# Side-chain substitutions in a minibinder against a glycosyl transferase

The target is a glycosyl transferase family 51 domain-containing protein from Cytophagales.

Target sequence: MKLELNDLTDEQLQALLKVQDQNFYNHKGFDISTPGTGVTTISQGLVKFYYFDKFKPGIGKIKQSLIARFAFDPMTPKDTILKLFINEVYLGQHNGKEVKGFENAANAYLSKSFKELTWNEYLGLVAMIRSPNNLHYLKDKEVNQERVARIKKVLAGEYVPIDNSDWLYGQKVKL

Starting binder: DDDDYYSFFDDDDDSYDGFFNPDDPLYNKLFMLAFLAIQAGNITLALLILKAFEKYFGDDDYLKI

Folding the sequences together gives this model.
């Protein structure tokens, strides 16, 4: 089942972009300047998925960045890129089977259609994206929900990420 | 995290420090220069830097790339 962009509310889209790729509509597929969103754009994520069988840090990252910046993002309308992302993004595994896209994740993890998700449940899926096997909605519920709380603080302007590597929004493991 | 098997965003990729090799200043310099050329939109310079990076740090697994 595939989502269209208008299946997401404006608030859902704004939260996704704030967390994953804040300047998505303004950059051309490469952005190393935005605090809190890491150094990998949505376009780079799709390029890794579509163009690489095996991805090596270092040279692979340079090649991914070149393809995203000079080919994929410039040649693909931004709304098309975002639609591909919401339907293709890896969101962990369930019963030994990979889960891709927000609709499938809602069904697998919550037994709901995407449109039935509460705000907290939606943010729980968004919280997984950067490390789906370590921030898993079911297996890692406590750390996932801590990230949801921190996402809410960022959205409210109550926390400002300190640099691009601060994609955990200051989260630390409590001993 | 490797596991992150088909993850679009790797933890190492998503931190500024994840690009650097603290034991190799040339690696770090070429990597940062490639990123800056890409950010600036200078494809010719970015490709020259990629060729230099491949010469010094390329892996035989990538001979077909």
């Amino acid at each position: 089942m595939k989502l269209e962009l208008n299946d997401l509310t404006d608030e859902q889209l704004q939260a996704l972009l704030k967390v994953q790729d804040q300047n998505f509509y303004n950059h051309k597929g490469f952005d190393i300047s935005t605090p809190g969103t890491g150094v990998t754009t949505i376009s780079q994520g799709l390029v890794k998925f579509y163009y690489f069988d095996k991805f090596k840090p270092g040279i692979g990252k340079i090649k991914q960045s070149l393809i995203a910046r000079f080919a994929f993002d410039p040649m693909t309308p931004k709304d098309t890129i975002l639609k591909l992302f919401i339907n293709e993004v890896y969101l962990g595994q369930h019963n030994g089977k990979e889960v891709k896209g927000f609709e499938n994740a809602a069904n697998a993890y919550l037994s709901k259609s995407f449109k039935e998700l509460t705000w907290n449940e939606y943010l729980g899926l968004v919280a997984m994206i950067r490390s789906p096997n370590n921030l898993h909605y079911l297996k890692d519920k406590e750390v996932n929900q801590e990230r949801v709380a921190r996402i809410k603080k960022v959205l409210a302007g109550e926390y400002v990420p300190i640099d691009n590597s601060d994609w955990l929004y200051g989260q630390k493991v409590k001993l | 995290d490797d596991d992150d098997y088909y993850s679009f965003f790797d933890d190492d990729d998503d931190s500024y420090d994840g690009f650097f090799n603290p034991d190799d200043p040339l690696y770090n310099k070429l990597f940062m220069l490639a990123f800056l050329a890409i950010q600036a939109g200078n494809i010719t310079l970015a490709l020259l830097i990629l060729k230099a990076f491949e010469k010094y740090f390329g892996d035989d697994d990538y001979l077909k790339i």

Every structure and outcome here is a computed prediction; nothing was measured.

## Step 1

Q: Binder Asp10 forms a salt bridge with target Lys48, binder Phe53 rests on target Ile59 and Ile62, and binder Asp61 has no lasting partner. What do D10E, F53R and D61E do?

A: Predicted affinity decreases sharply, so the starting binder remains the working design. The variant cannot be placed reliably. Putting a charge beside two isoleucines may hurt, but no substitution is tested alone.

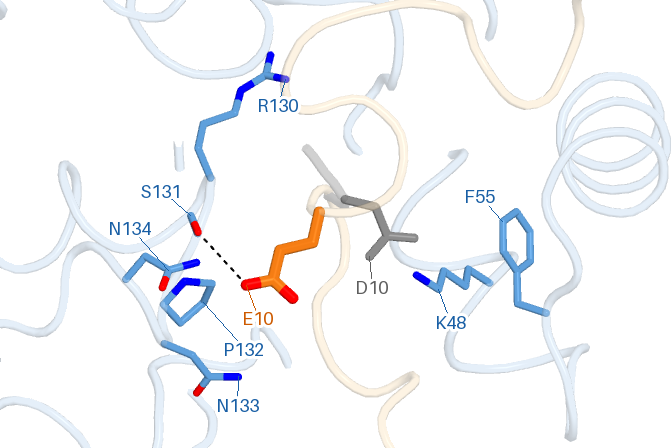
D10E near target Lys48 and Arg130, with the old side chain gray, the new one orange and target residues blue. In every panel, a dashed line is a polar contact in that particular model; the text follows the consensus of the predictions, so the two can differ.

## Step 2

Q: Binder Gln39 touches target Phe30, binder Glu54 pairs with target Lys63, and binder Tyr62 meets target Lys56. What follows from Q39R, E54R and Y62W?

A: The predicted affinity decreases, and the set is dropped. Binder Arg39 retains its contact and Trp62 reaches target Asp53 and Lys54, but the salt bridge disappears. Reversing the charge beside target Lys63 is a plausible cause.

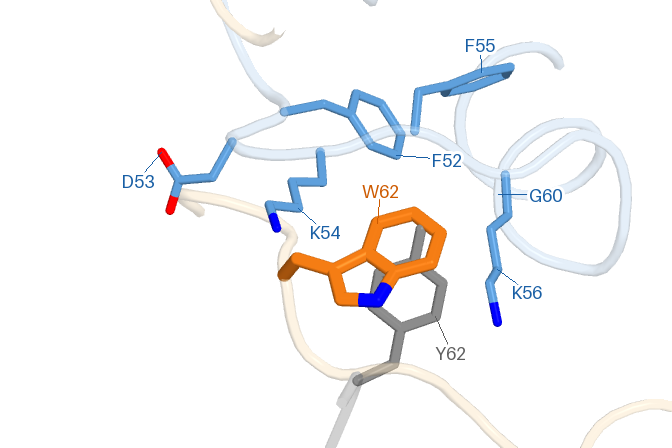
Y62W near target Asp53, Lys54 and Lys56, with the old binder overlaid on the new pose.

## Step 3

Q: Binder Phe9 sits among target Thr40, Thr41, Phe85, Ile129 and Arg130, while binder Ile43 touches target Phe70. How do F9W and I43R fare?

A: Predicted affinity holds steady, and neither is kept. Binder Trp9 hydrogen-bonds to the backbone of target Thr40, and binder Arg43 still meets target Phe70. Both seem to preserve enough packing.

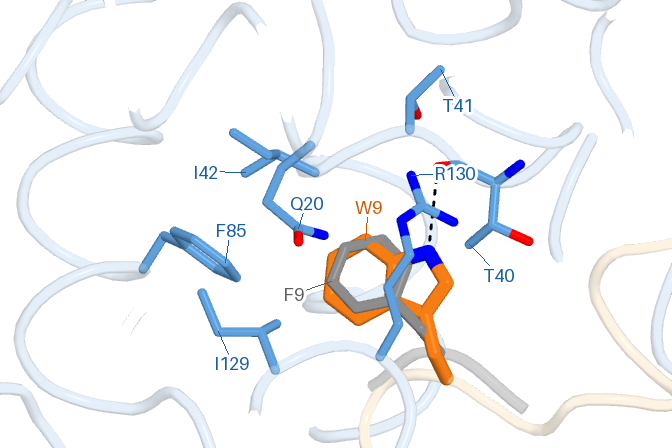
F9W among target Thr40, Phe85, Ile129 and Arg130.

## Step 4

Q: The backbone of binder loop residue Ser7 hydrogen-bonds to target Lys48. Does S7T matter?

A: There is little change in predicted affinity, so serine stays. Threonine keeps the bond and adds contacts with target Tyr90 and Pro132, without evident benefit.

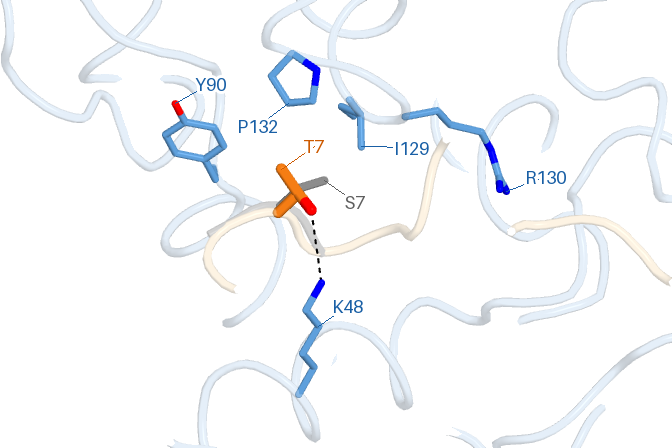
S7T beside target Lys48, Tyr90 and Pro132.

## Step 5

Q: Binder Asp11 touches target Trp167, binder Phe35 meets target Phe30, Ile32 and Lys61, and binder Tyr62 meets target Lys56. What about D11E, F35M and Y62D?

A: These leave predicted affinity about level and are set aside. Binder Glu11 gains a hydrogen bond to target Ser131, binder Met35 lies against target Phe30 and Ile62, and binder Asp62 makes only glancing contact. Gains and losses may cancel.

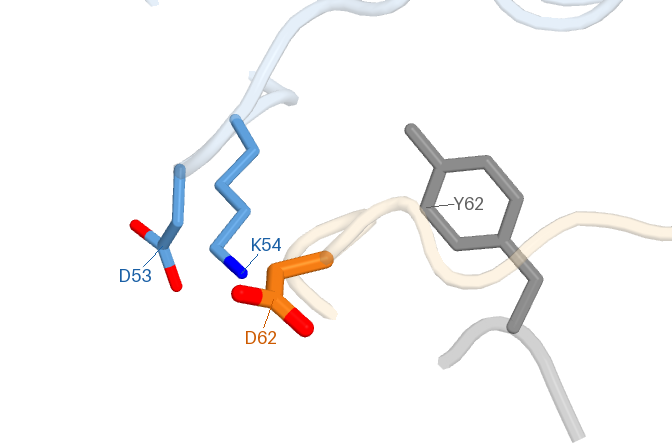
Y62D near target Asp53 and Lys54, with the old binder overlaid on the new pose.

## Step 6

Q: Ile43, in the binder's second helix, leans on target Phe70. What does I43K do?

A: Predicted affinity is essentially unchanged, and isoleucine stays. Lysine reaches the same ring, probably because its hydrocarbon stem can supply similar packing.

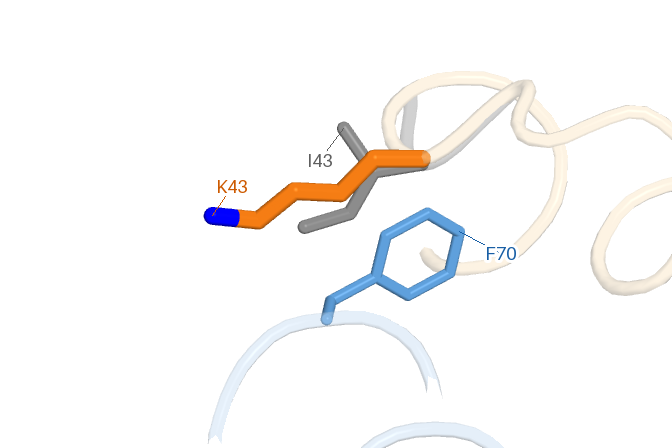
I43K beside target Phe70.

## Step 7

Q: Binder Ile38 nestles among target Phe30, Ser65, Leu66, Arg69 and Phe70. Binder Ser7 and Ile43 meet target Lys48 and Phe70, respectively. How do S7T, I38V and I43P fare?

A: Predicted affinity decreases, and none is kept. Binder Val38 retains those neighbors but loses a backbone hydrogen bond to target Arg69. Since S7T alone is neutral, suspicion falls on the smaller valine or on proline distorting the helix.

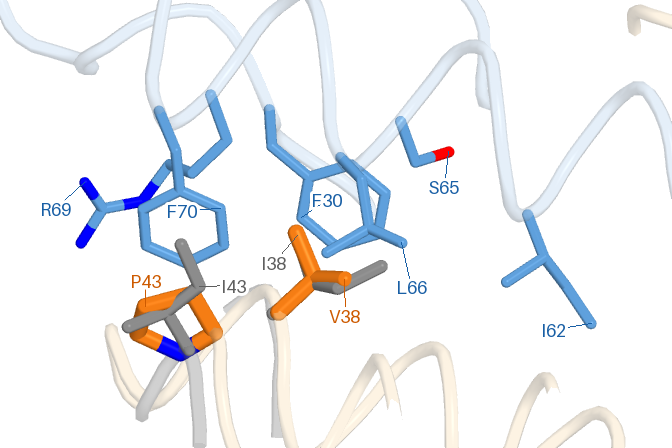
I38V and I43P near target Phe30, Leu66, Arg69 and Phe70.

## Step 8

Q: Binder Ser7 bonds to target Lys48, binder Leu30 has no regular partner, and binder Ile43 touches target Phe70. What comes of S7D, L30F and I43P?

A: A decrease in predicted affinity rules them out. Binder Asp7 adds contact with target Tyr90, binder Phe30 remains unengaged, and binder Ile38 loses its bond to target Arg69. The shared proline could explain both this step and the previous one, though it is never isolated.

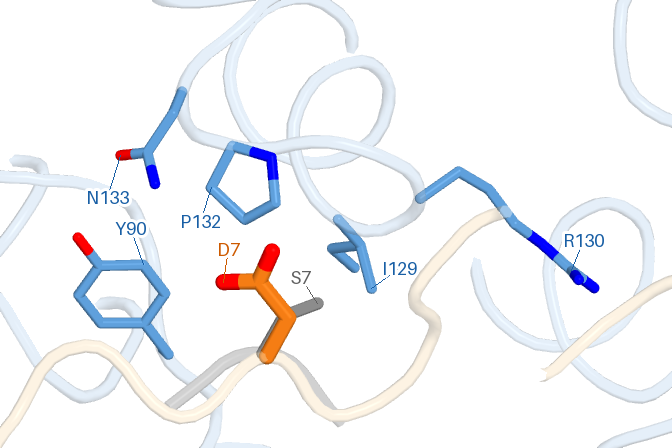
S7D near target Tyr90 and Pro132.

## Step 9

Q: Binder Asp14 engages target Thr40, Arg130 and Trp167, and binder Phe35 lies against target Phe30, Ile32 and Lys61. What do D14E and F35M change?

A: Predicted affinity stays about the same, and neither is adopted. Binder Glu14 keeps only the salt bridge to target Arg130, while binder Met35 meets target Phe30 and Ile62. Preserving charge and hydrophobicity may suffice.

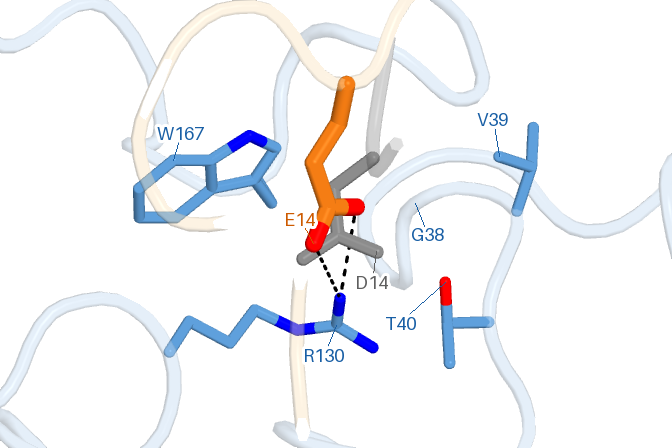
D14E near target Thr40, Arg130 and Trp167.

## Step 10

Q: Ala46, in the binder's second helix, just grazes target Leu66. What happens with A46F?

A: Predicted affinity decreases steeply, so alanine stays. No dependable complex emerges. The ring probably crowds either the interface or the binder's own helices.

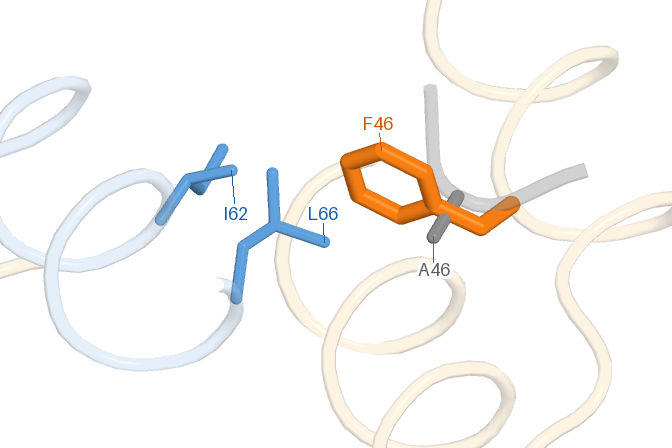
A46F near target Ile62 and Leu66.

## Step 11

Q: Binder Leu50 contacts target Ile59, Ile62, Lys63 and Leu66, and binder Glu54 pairs with that lysine. How do L50K and E54R fare?

A: The pair brings a large decrease in predicted affinity and is discarded. The binder's placement is uncertain, but added positive charges likely suit neither the hydrophobic patch nor its lysine.

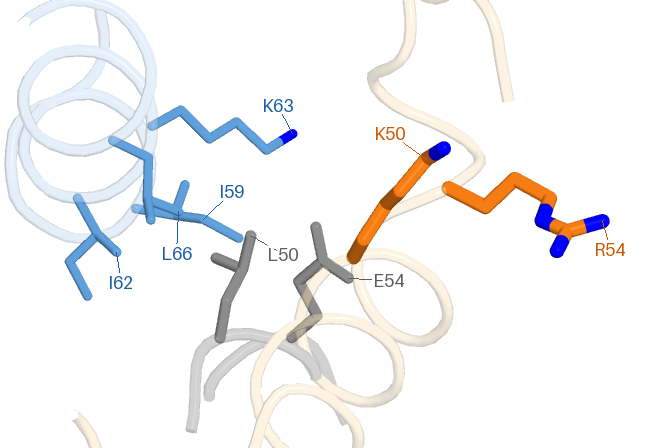
L50K and E54R near target Ile59, Ile62, Lys63 and Leu66, with the variant overlaid on the earlier pose.

## Step 12

Q: Binder loop residue Phe19 touches target Val39 and Lys61. What does F19L do?

A: Predicted affinity increases, and F19L enters the working design. Leucine contacts target Pro57 and Lys61, while binder Asp13 and Asp14 gain backbone-mediated hydrogen bonds to target Lys61 and Val39, respectively. The smaller side chain may let the loop settle closer.

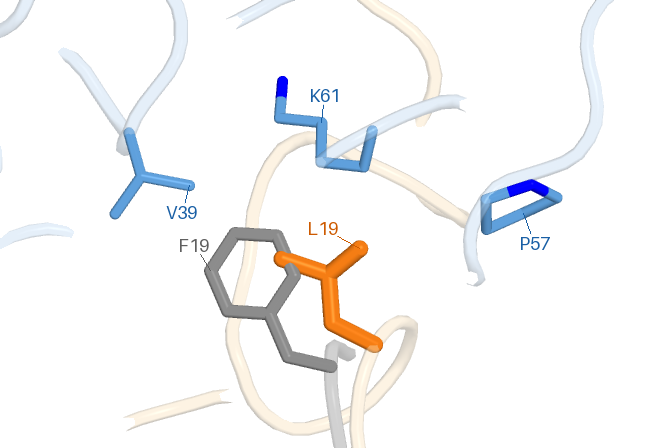
F19L among target Val39, Pro57 and Lys61.

## Step 13

Q: Binder Ser7 bonds to target Lys48, binder Asp11 now skims target Trp167 and Leu175, and binder Phe53 covers target Ile59 and Ile62. What about S7V, D11E and F53M?

A: Together they increase predicted affinity, and all are kept. Binder Val7 retains the backbone bond and adds target Tyr90 and Pro132, while binder Met53 keeps both isoleucines. Nonpolar packing by valine may help, but threonine makes those contacts without benefit, so the cause is unresolved.

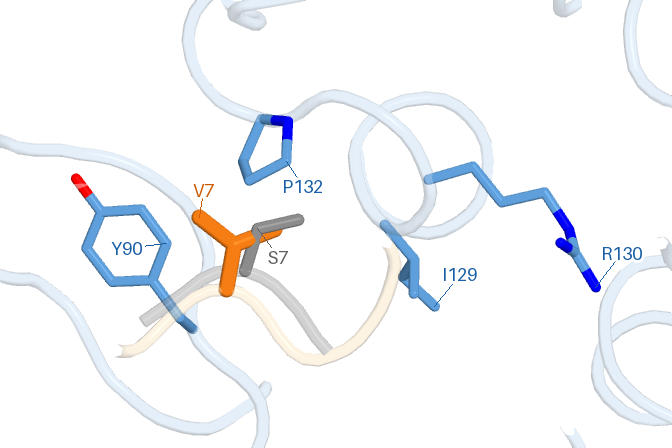
S7V near target Tyr90 and Pro132.

## Step 14

Q: Binder Phe8 sits among target Gly45, Leu46, Phe49, Phe85, Glu88 and Val89, and binder Ser15 brushes target Val39 and Ser165. What follows from F8M and S15T?

A: Predicted affinity increases, so both join the working design. Binder Met8 keeps those neighbors except target Glu88, and binder Thr15 rests against target Ser165. Flexible methionine may fit the hydrophobic site better, or threonine's extra methyl may help.

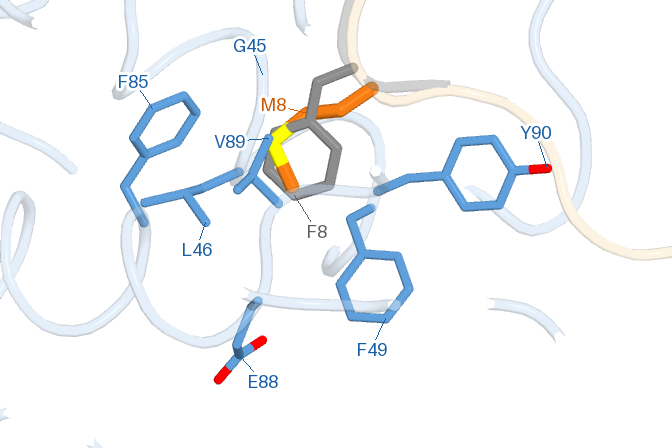
F8M among target Leu46, Phe49, Phe85 and Val89.

## Step 15

Q: Binder Asp4 has no steady partner, while binder Tyr6 hydrogen-bonds to the backbone of target Lys48 and touches target Phe55. What do D4Y and Y6K do?

A: Predicted affinity hardly moves, and neither is kept. Binder Lys6 makes little contact, but binder Tyr4 reaches target Phe55 and Pro57. One tyrosine may compensate for the other.

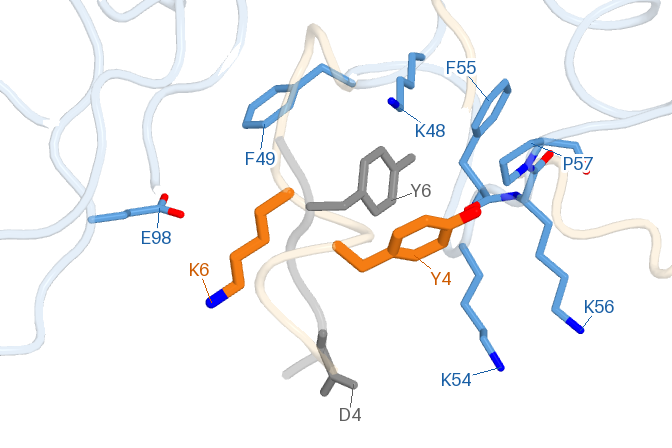
Y6K and D4Y near target Lys48, Phe55 and Pro57.

## Step 16

Q: Binder Asp10 now only brushes target Lys48 and Arg130, and binder Gly41 skims target Arg69 and Phe70. How do D10Q and G41Y fare?

A: Predicted affinity decreases greatly, and both are dropped. Binder Gln10 hydrogen-bonds to target Lys48, and binder Tyr41 lies against target Arg69 and Phe70, so the contacts do not explain the result. Lost charge or strain in the turn between the helices might.

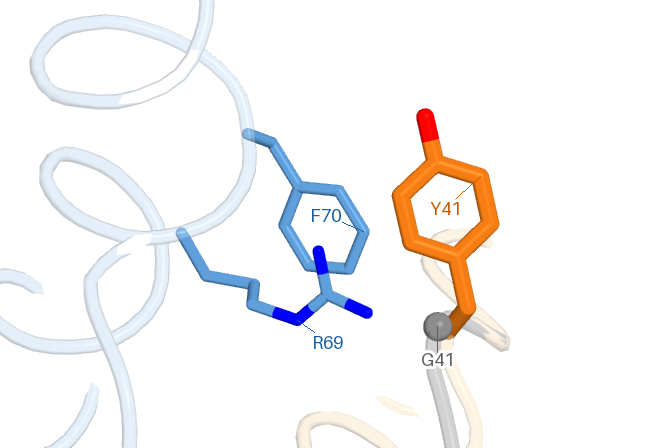
G41Y beside target Arg69 and Phe70.

## Step 17

Q: Binder Glu11 hydrogen-bonds to target Ser131 and touches target Trp167, while binder Asp60 grazes target Lys56 and Ile59. What comes of E11F and D60Y?

A: They decrease predicted affinity and are left out. Binder Tyr60 meets target Lys56, binder Phe11 shifts to target Thr40, Gly45, Ile129 and Arg130, and binder Val7 loses its packing. The ring at position 11 may rearrange the loop.

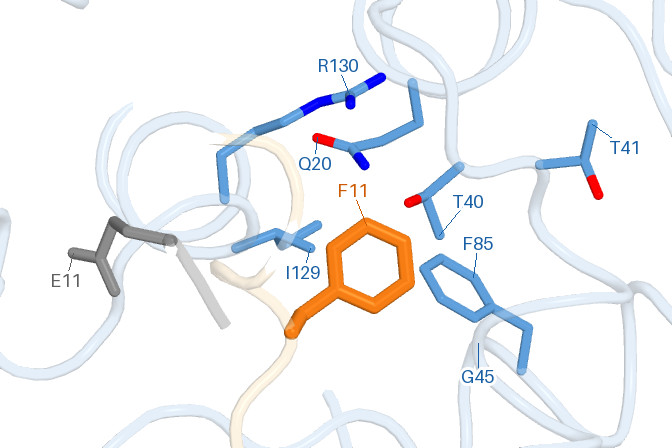
E11F near target Thr40, Ile129 and Arg130, with the old binder overlaid on the new pose.

## Step 18

Q: Phe31, in the binder's first helix, lies across target Gly58, Lys61 and Ile62. What does F31R do?

A: Predicted affinity decreases sharply, so phenylalanine stays. Arginine hydrogen-bonds to the backbones of target Pro57 and Gly58, but binder Asp13 loses its bonds to target Lys48 and Lys61. The new bonds apparently cannot offset trading aromatic packing for positive charge near a lysine.

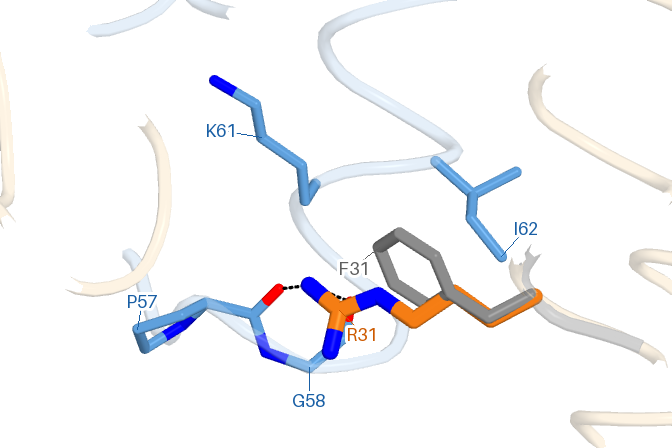
F31R among target Pro57, Gly58, Lys61 and Ile62.

## Step 19

Q: Binder Met8 fills the site around target Leu46 and Phe85, binder Phe31 covers target Gly58, Lys61 and Ile62, and binder Asp60 skims target Lys56 and Ile59. What about M8N, F31M and D60Q?

A: The decrease in predicted affinity is large, and none is kept. Binder Asn8 touches only target Tyr90, binder Met31 loses target Lys61, and binder Gln60 stays peripheral. Losing methionine's hydrophobic packing is a likely cause, though F31M may contribute.

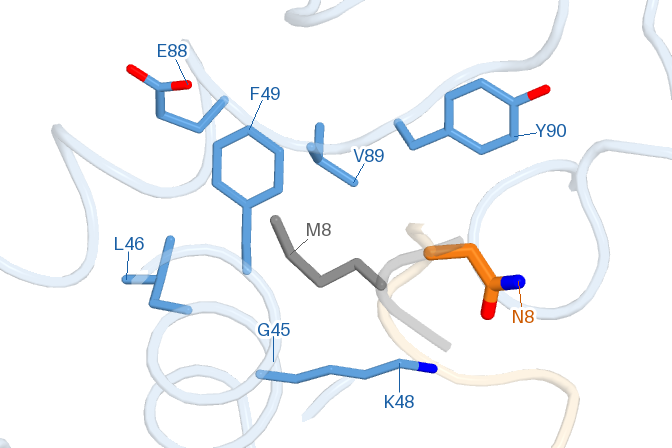
M8N near target Leu46, Phe49 and Tyr90.

## The resulting design

The best design comes from step 14 and carries S7V, F8M, D11E, S15T, F19L and F53M. Its predicted affinity is far above the starting binder's, and its interface is modelled with confidence.

Final binder: DDDDYYVMFDEDDDTYDGLFNPDDPLYNKLFMLAFLAIQAGNITLALLILKAMEKYFGDDDYLKI

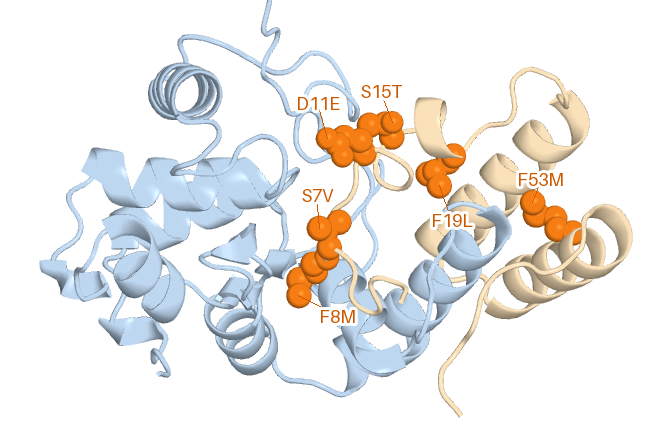
The final complex, with the target pale blue, the binder pale orange and substituted side chains as orange spheres.

## What this target wants

In the binder's N-terminal loop, the predictions favor hydrophobic side chains at positions 8 and 9, around target Phe85, and leucine over phenylalanine at 19. Binder Val7 fits beside target Tyr90 and Pro132. Acidic binder residues 11, 13 and 14 engage target Ser131, Lys48 and Arg130, respectively.

On the binder's helices, they favor nonpolar residues at 31, 35, 38, 50 and 53, covering target Phe30 and the helix bearing target Ile59, Ile62 and Leu66. An acid at binder position 54 complements target Lys63, while binder position 43 tolerates lysine or arginine.

The clearest things to avoid in the binder are a bulky ring at 46 and arginine at 31. Combined substitutions also argue, less directly, against a small polar residue at 8, an aromatic at 11, proline at 43, positive charge at 50 or 54, and replacing Asp10 or Gly41.